Side-chain replacements in an antibody Fv against holo-[acyl-carrier-protein] synthase

The target was holo-[acyl-carrier-protein] synthase from a Nitrospinota bacterium.

Target sequence: MIDFSATLAGGPAIRAGVDICSQYRIRHAAERHGERFIHQVFTEREIAYCSTQADPYPSYTARFAAKEAVMKLLGKGVWVIPFTNVEVGRGAEGRPFIILTGKAEELARELGIKSMDVTISHEKDGYAVAFVTALADPKKPSSGR

Starting Fv, with the heavy and light chains each numbered sequentially: VH: QVQLVQSGAELKKPGSSVKVSCKASGYTFTRYYMNWVKQAPGQGLEWIGRIDPLIDETHYNQDFKDKATLTVDKSTNTAYMELSSLRSEDTAVYYCARRKYGALADWGQGTLVTVSS VL: DIQMTQSPSTLSASVGDRVTITCKASENIYKYLSWYQQKPGKAPKLLIYGASTLQTGVPSRFSGSGSGTDFTLTISSLQPDDFATYYCGQNKGNTSTFGQGTKVEVK

Here is the predicted structure of the unmutated complex.
Amino acid sequence: MIDFSATLAGGPAIRAGVDICSQYRIRHAAERHGERFIHQVFTEREIAYCSTQADPYPSYTARFAAKEAVMKLLGKGVWVIPFTNVEVGRGAEGRPFIILTGKAEELARELGIKSMDVTISHEKDGYAVAFVTALADPKKPSSGR
Amino acid sequence: QVQLVQSGAELKKPGSSVKVSCKASGYTFTRYYMNWVKQAPGQGLEWIGRIDPLIDETHYNQDFKDKATLTVDKSTNTAYMELSSLRSEDTAVYYCARRKYGALADWGQGTLVTVSS
Amino acid sequence: DIQMTQSPSTLSASVGDRVTITCKASENIYKYLSWYQQKPGKAPKLLIYGASTLQTGVPSRFSGSGSGTDFTLTISSLQPDDFATYYCGQNKGNTSTFGQGTKVEVK
């Protein structure tokens, strides 16, 4: 038996997060709270990109799922991290990537995160799922507090 | 406090070019698109294009694709618009404007470019 | 590109009047619509973004409504400072388009 919660001390740590989000939830929140919800959750680059789509809400939903997946990966505990501190960008060939700023960046550095990758899948009128992985420096011994 | 300070008025001859600057302060320059807008005398507003200062990606109004070139200098937080092959119809006030809230939230004071023969 | 049709082109009004300006998009722009005020010799000023959200510092007599293709700017009780030219602007996608403007003049 290998206990991976303890066995990887001294080797690279693997972190993951996943989230699934209903497009209905995002549309409903935007309808109830107006543009304040959109601007509190999404960055200007994310809003601009989503607006290039015939219907922006599948893309908003995908980005919300990615932000939640990153928050789970970071394991934020008592941290309060604004959603805009996690940005989903589009790289070459439209490949998504994660940009961290502010509190999210600070926590990622504290955790020793060296790389992060994201993949997103969604339906036109349904759900979006985002899966995020990261490699981090070896975990510190928990007895060293 | 957000400020966008543009370079001064220009008097140009037809066929020449002009480069208008827009120096930004009071915010993180690379987080927001910089836009440029034309207003000919007595006319409405006409969008020229925008630039993402982080990656230098540009989008242009098709009417300005062969007229305007947008650039940035991240080290000085300055956006530039160059107009080429100037003609009399290029006489206008030109504004830079920062996109925030999905809108043109902060505007420069404007730069008058006059093209006369 | 998306065209914005603004009406009326000119509007004569008195202080205290309710003023309504409309803007129509050639296709669905959701709520990617803003309203600007411009006075002679000055840069435009953002009034409303996201169709209905007031920019900080803008008086509550200004309001915006609409989504999709039809949008309205309302001034509930016109003040002397409100005589100006008003523009709608759309920011859906990679380009932006302005309406042709509405000049609000003293009656």
């Amino acid at each position: 038996m290998i206990d991976f919660s303890a066995t990887l001390a001294g080797g690279p740590a693997i972190r993951a997060g996943v989230d699934i989000c209903s497009q209905y939830r995002i549309r409903h929140a935007a309808e109830r709270h107006g543009e304040r919800f959109i601007h509190q959750v999404f960055t200007e680059r994310e809003i601009a990109y989503c607006s290039t789509q015939a219907d922006p809400y599948p893309s908003y939903t995908a980005r919300f799922a990615a932000k939640e997946a990153v928050m789970k990966l970071l394991g934020k505990g008592v941290w309060v991290i604004p959603f805009t501190n996690v940005e989903v960008g589009r790289g070459a060939e439209g490949r998504p990537f994660i940009i961290l700023t502010g509190k999210a960046e600070e926590l990622a550095r504290e955790l020793g995160i060296k790389s992060m990758d994201v993949t997103i899948s969604h339906e036109k009128d349904g759900y979006a799922v985002a899966f995020v992985t990261a490699l981090a420096d070896p975990k510190k011994p928990s007895s060293g507090r | 406090q957000v400020q966008l300070v543009q370079s001064g008025a220009e008097l140009k001859k037809p066929g020449s070019s002009v480069k208008v600057s827009c120096k930004a302060s009071g915010y993180t320059f690379t987080r927001y698109y910089m836009n440029w807008v034309k207003q000919a005398p007595g006319q409405g507003l006409e969008w020229i294009g925008r630039i993402d200062p982080l990656i230098d990606e540009t989008h242009y109004n098709q009417d300005f694709k062969d007229k305007a070139t947008l650039t940035v200098d991240k080290s000085t937080n300055t956006a530039y618009m160059e107009l080429s092959s100037l003609r009399s119809e290029d006489t206008a006030v030109y504004y830079c404007a920062r996109r925030k809230y999905g809108a043109l939230a902060d505007w420069g004071q404007g730069t008058l470019v006059t093209v006369s023969s | 590109d998306i065209q914005m049709t603004q009406s009326p082109s000119t509007l004569s009004a008195s202080v205290g009047d309710r003023v309504t300006i409309t803007c129509k998009a050639s296709e669905n722009i959701y709520k990617y619509l803003s309203w600007y005020q411009q006075k002679p010799g000055k840069a435009p000023k953002l009034l409303i973004y996201g169709a209905s959200t007031l920019q900080t510092g803008v008086p509550s007599r200004f309001s915006g409504s609409g989504s999709g293709t039809d949008f309205t700017l309302t001034i509930s009780s016109l003040q002397p400072d409100d005589f100006a030219t008003y523009y709608c602007g759309q920011n859906k996608g990679n380009t932006s388009t302005f309406g042709q403007g509405t000049k609000v003049e003293v009656k």

All structures and effects on binding described here were computed rather than measured, each outcome being a judgment of a predicted interface.

1. What light Y32A did, in the prediction, was reduce binding. The tyrosine, in CDR-L1, had rested against target S51 and P56 and formed a hydrogen bond with target Y60, whereas alanine made no lasting contact. The loss spread to CDR-L3, where light K92 gave up its hydrogen bonds to the backbone of target S51 and Q53, and light G93 its backbone-to-backbone bond with S51. A new contact between heavy L54 and target R45 did not compensate. The ring therefore seemed both to cover the target and to support the neighbouring loop. The starting design remained the template, the best design so far and the basis of the next mutant.

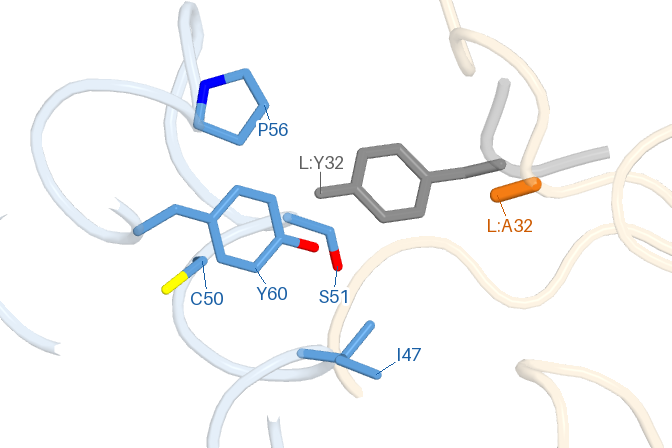
Light Y32A is shown with the old side chain in gray, the new one in orange, and target I47, C50, S51, P56 and Y60 in blue. Only one of the repeated predictions is pictured each time, with dashes for its possible hydrogen bonds; only those that persist from model to model count as bonds in the text.

2. For heavy Y33W, the computed affinity marked a decline from the template. In CDR-H1, the tyrosine had lain against target R45 and A48; tryptophan kept A48 but exchanged R45 for target Y49. Heavy L54, R99 and K100 gained contacts with target R45, A48 and E44, respectively. However, the backbone hydrogen bonds from heavy T30 to target R45 and from heavy G102 to target E44 disappeared, as did the contact of light Y49 with target H39. The larger ring probably shifted the fit at the expense of these interactions, and it was not kept.

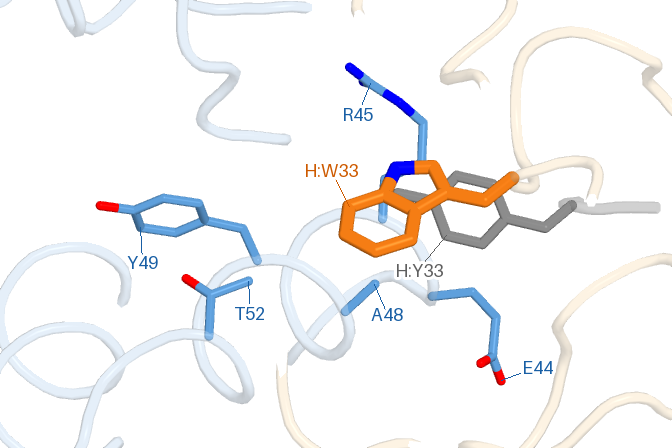
Heavy Y33W is shown with target E44, R45, A48, Y49 and T52.

3. Should the binder carry light Y32L, the prediction ran, its affinity for the target would fall. Leucine only grazed target E35 and S51, where tyrosine had engaged S51, P56 and Y60. Heavy Y101 and light Y49 also ceased to pack against target H39, and light K92 lost its hydrogen bond to the backbone of target Q53. Hydrophobic character alone appeared insufficient here, perhaps because a branched side chain could not supply the flat face of a ring. The template was unchanged.

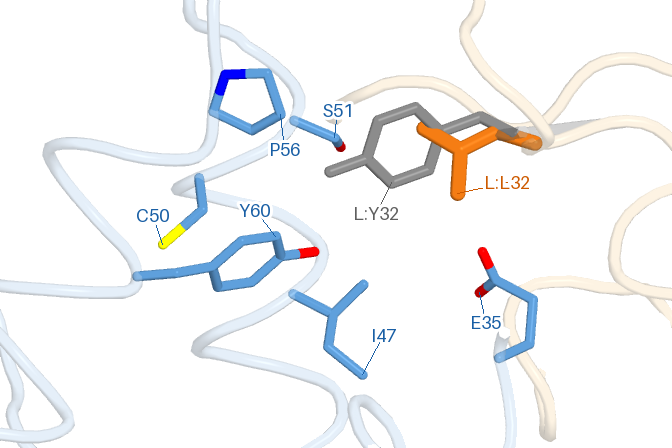
Light Y32L is shown with target E35, I47, C50, S51, P56 and Y60.

4. Were the binder to take on light Y32F, the expected result was an improvement in binding. Phenylalanine, lacking the hydroxyl of tyrosine, gave up the hydrogen bond to target Y60, and its ring lay against target I47 and S51 instead of S51 and P56. A hydroxyl must shed water to enter an interface, and its hydrogen bond does not always repay that cost. This may explain why a plain ring suited the partly nonpolar patch. The mutant became the template.

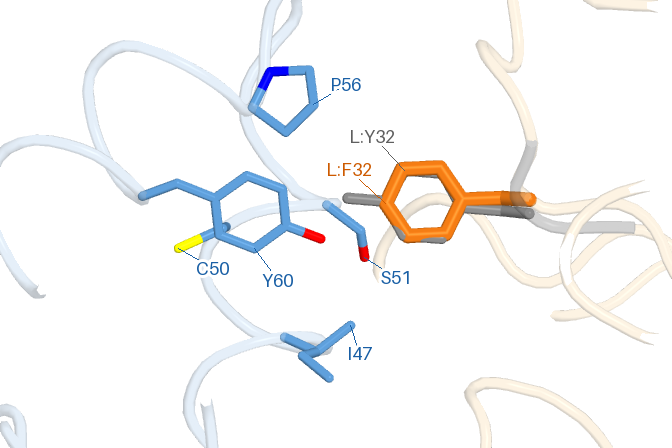
Light Y32F is shown with target I47, C50, S51, P56 and Y60.

5. The heavy D52N mutant was predicted to associate with the target far less readily than the template. The aspartate, in CDR-H2, had formed a salt bridge with target R45, which asparagine merely brushed. Since the two side chains are almost the same size and no other contact changed, the loss of negative charge was the likeliest cause. Aspartate was retained.

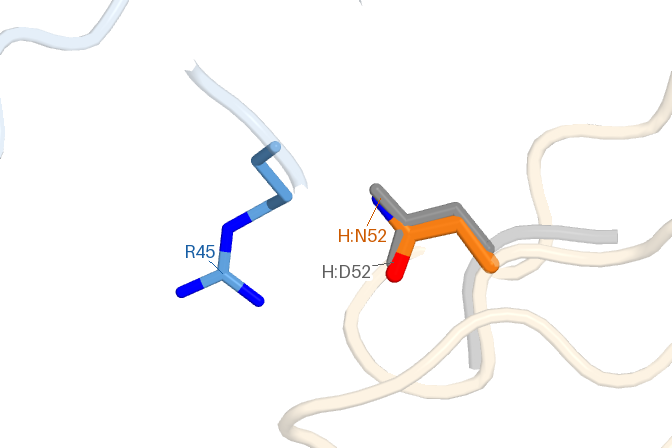
Heavy D52N is shown with target R45.

6. What heavy Y101F did, in essence, was leave predicted binding as it was. Either residue at this CDR-H3 position lay against target H39 and used its backbone to form hydrogen bonds with target H39 and E44. These interactions drew on the ring and the main chain, so the hydroxyl appeared dispensable. With no clear gain from its removal, the template kept tyrosine.

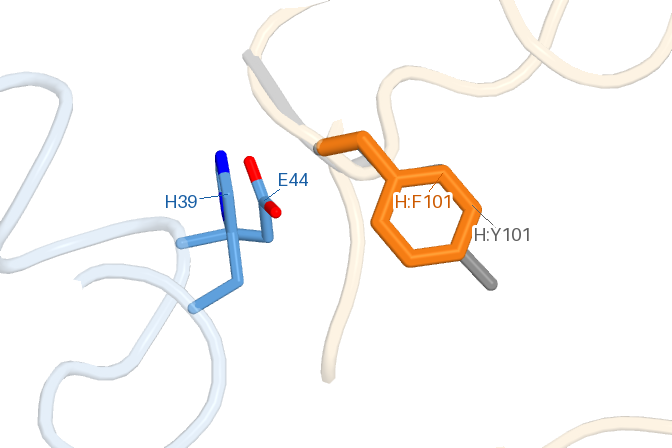
Heavy Y101F is shown with target H39 and E44.

7. For heavy Y32R, the computed affinity showed no real departure from the template. The CDR-H1 tyrosine had leaned on target E44, and arginine preserved that contact while adding a salt bridge to the same residue. The contacts alone did not explain the absence of a gain, although the cost of desolvating and ordering a long, charged side chain may have offset the attraction. The replacement was not carried forward.

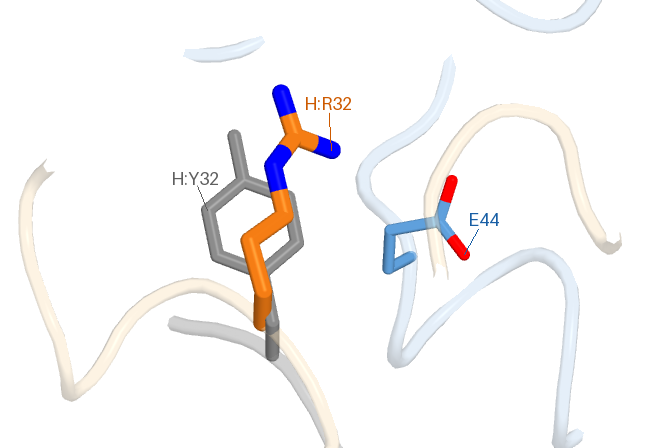
Heavy Y32R is shown with target E44.

8. Should the binder carry heavy Y33F, its affinity for the target was expected to rise. Phenylalanine sat against target R45 and A48 just as tyrosine had, so no change of partners accounted for the improvement. Taken with the tryptophan mutant, the result suggested that a compact, nonpolar ring best matched the methyl group of A48 and the aliphatic stem of R45. This mutant, bearing both light Y32F and heavy Y33F, became the template.

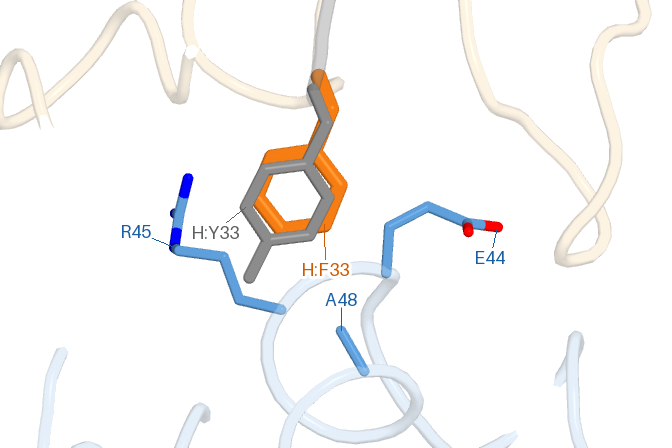
Heavy Y33F is shown with target E44, R45 and A48.

9. Were the binder to take on light F32Y, restoring the original residue, the predicted result was a large loss of binding. In the current template, phenylalanine lay against target S51 and P56. Tyrosine recovered the hydrogen bond to target Y60 but packed only against S51. Light Y30 also lost contact with target D55, and light K92 lost its hydrogen bond to the backbone of target Q53. Accommodating the hydroxyl may have displaced the ring and its neighbours. The preference for phenylalanine thus held in a second background, and the template stood.

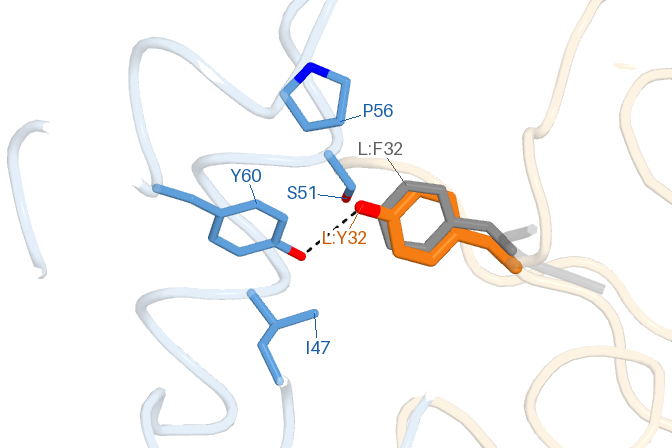
Light F32Y is shown with target I47, S51, P56 and Y60.

10. The light Y30S mutant was modelled as associating less readily than the template. This CDR-L1 tyrosine had formed a hydrogen bond to the backbone of target A54 while lying across target D55 and P56. Serine kept no stable contact, presumably because its hydroxyl could not reach as far. The hydrogen bond from light K92 to the backbone of target Q53 also disappeared, along with that between the backbones of light G93 and target S51. Tyrosine was retained.

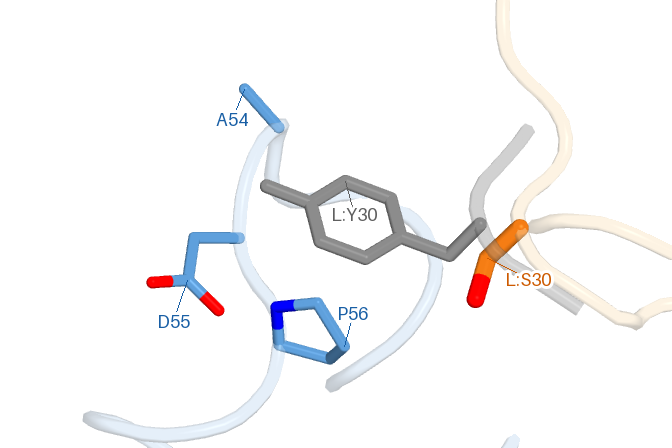
Light Y30S is shown with target A54, D55 and P56.

11. What light Y30K did was sharply reduce predicted binding. Lysine preserved the hydrogen bond to the backbone of target A54, but lost the packing against target D55 and P56 and formed no salt bridge with D55. Light K92 meanwhile lost its packing against target S51 and its hydrogen bonds to the backbone of S51 and Q53. Together with the serine mutant, this pointed to the ring as an important part of the tyrosine. Repulsion between nearby lysines may have added to the penalty. The template was unchanged.

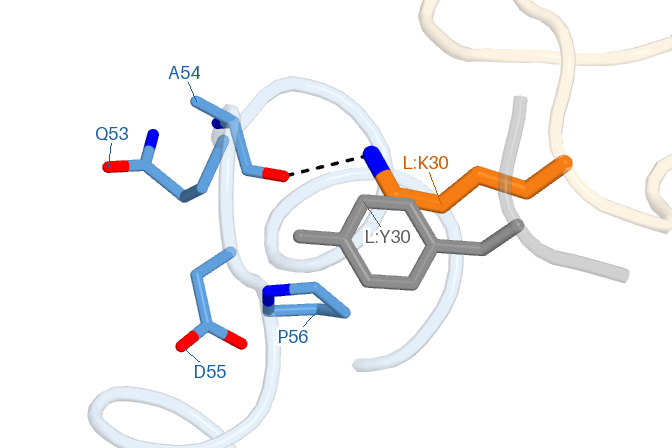
Light Y30K is shown with target Q53, A54, D55 and P56.

12. For light F32W, the computed affinity marked a steep decline from the template. Tryptophan lay against target I47, S51 and Y60 but gave up the contact that phenylalanine had made with target P56. The hydrogen bond between the backbones of light G93 and target S51 was also lost. The indole was probably too bulky to let CDR-L3 sit as closely against the target, and phenylalanine stayed.

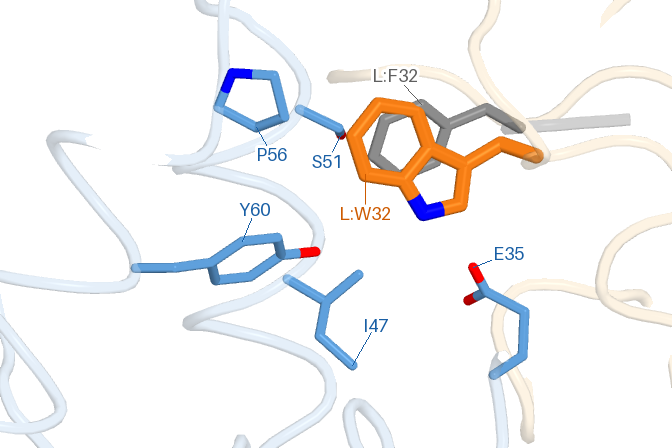
Light F32W is shown with target E35, I47, S51, P56 and Y60.

13. Should the binder carry heavy A105Q, its affinity was predicted to hold steady. Neither alanine nor glutamine at this CDR-H3 position made a persistent contact with the target, which was consistent with the neutral outcome. Heavy F33 gained a contact with target E44, without evident benefit. The template kept alanine.

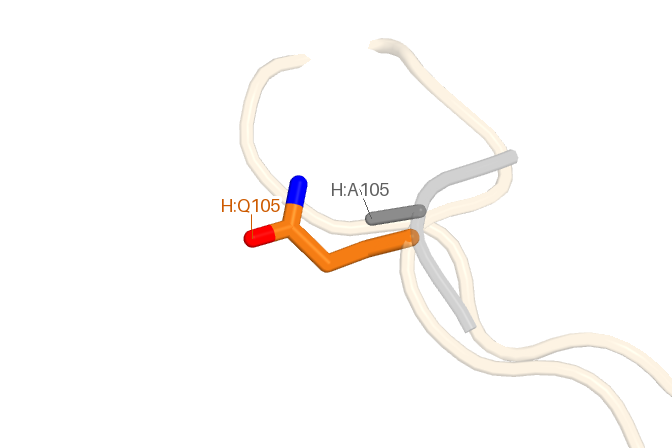
Heavy A105Q is shown with no target residue near enough to be drawn.

14. Were the binder to take on light T53S, the expected result was essentially no change in binding. Threonine and serine at this CDR-L2 position both made only glancing contact with target E35 and R36. The methyl group that distinguishes them apparently contributed little at the edge of the interface, and the replacement was not adopted.

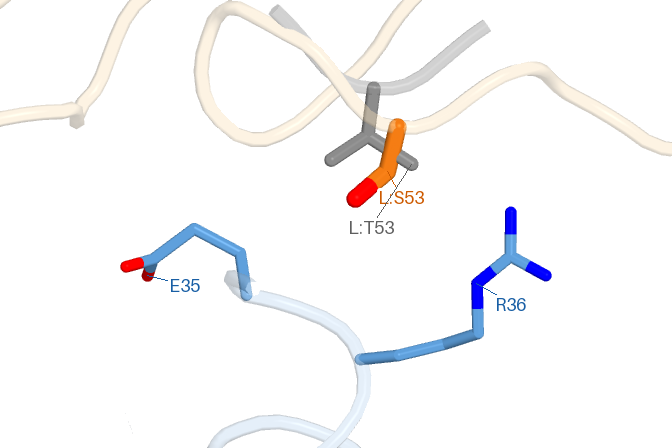
Light T53S is shown with target E35 and R36.

The best design overall was mutant 8, which combined light Y32F with heavy Y33F. It was predicted to bind far better than the starting Fv, and its interface was modelled with confidence.

Final sequence: VH: QVQLVQSGAELKKPGSSVKVSCKASGYTFTRYFMNWVKQAPGQGLEWIGRIDPLIDETHYNQDFKDKATLTVDKSTNTAYMELSSLRSEDTAVYYCARRKYGALADWGQGTLVTVSS VL: DIQMTQSPSTLSASVGDRVTITCKASENIYKFLSWYQQKPGKAPKLLIYGASTLQTGVPSRFSGSGSGTDFTLTISSLQPDDFATYYCGQNKGNTSTFGQGTKVEVK

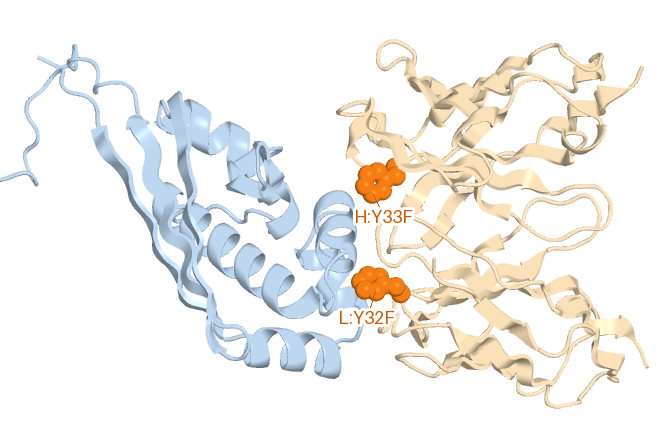
The whole final complex is shown with the target in pale blue, the binder in pale orange, and the side chains introduced by light Y32F and heavy Y33F as orange spheres.

On the heavy chain, the predictions favored a negative charge at position 52, facing target R45, and phenylalanine at position 33, against target R45 and A48. Around these, the backbones of heavy T30, Y101 and G102 formed hydrogen bonds with the target surface comprising H39, E44 and R45, and heavy R99 formed a salt bridge with E44 in the final model. Heavy 101 accepted tyrosine or phenylalanine, and heavy 32 tyrosine or arginine. On the light chain, the predictions favored phenylalanine at position 32, against target S51 and P56, and tyrosine at position 30, across target A54 to P56. Both rings appeared to help light K92 and G93 hold the target backbone around S51 and Q53.

The changes to avoid, by the same predictions, were neutralizing heavy D52, removing the ring at light 30 or 32, and placing tryptophan or tyrosine rather than phenylalanine at light 32 or heavy 33. The peripheral replacements at heavy 105 and light 53 made little difference. In the models, this target rewarded well-fitted rings and an intact salt bridge to its R45 more than additional polar contacts.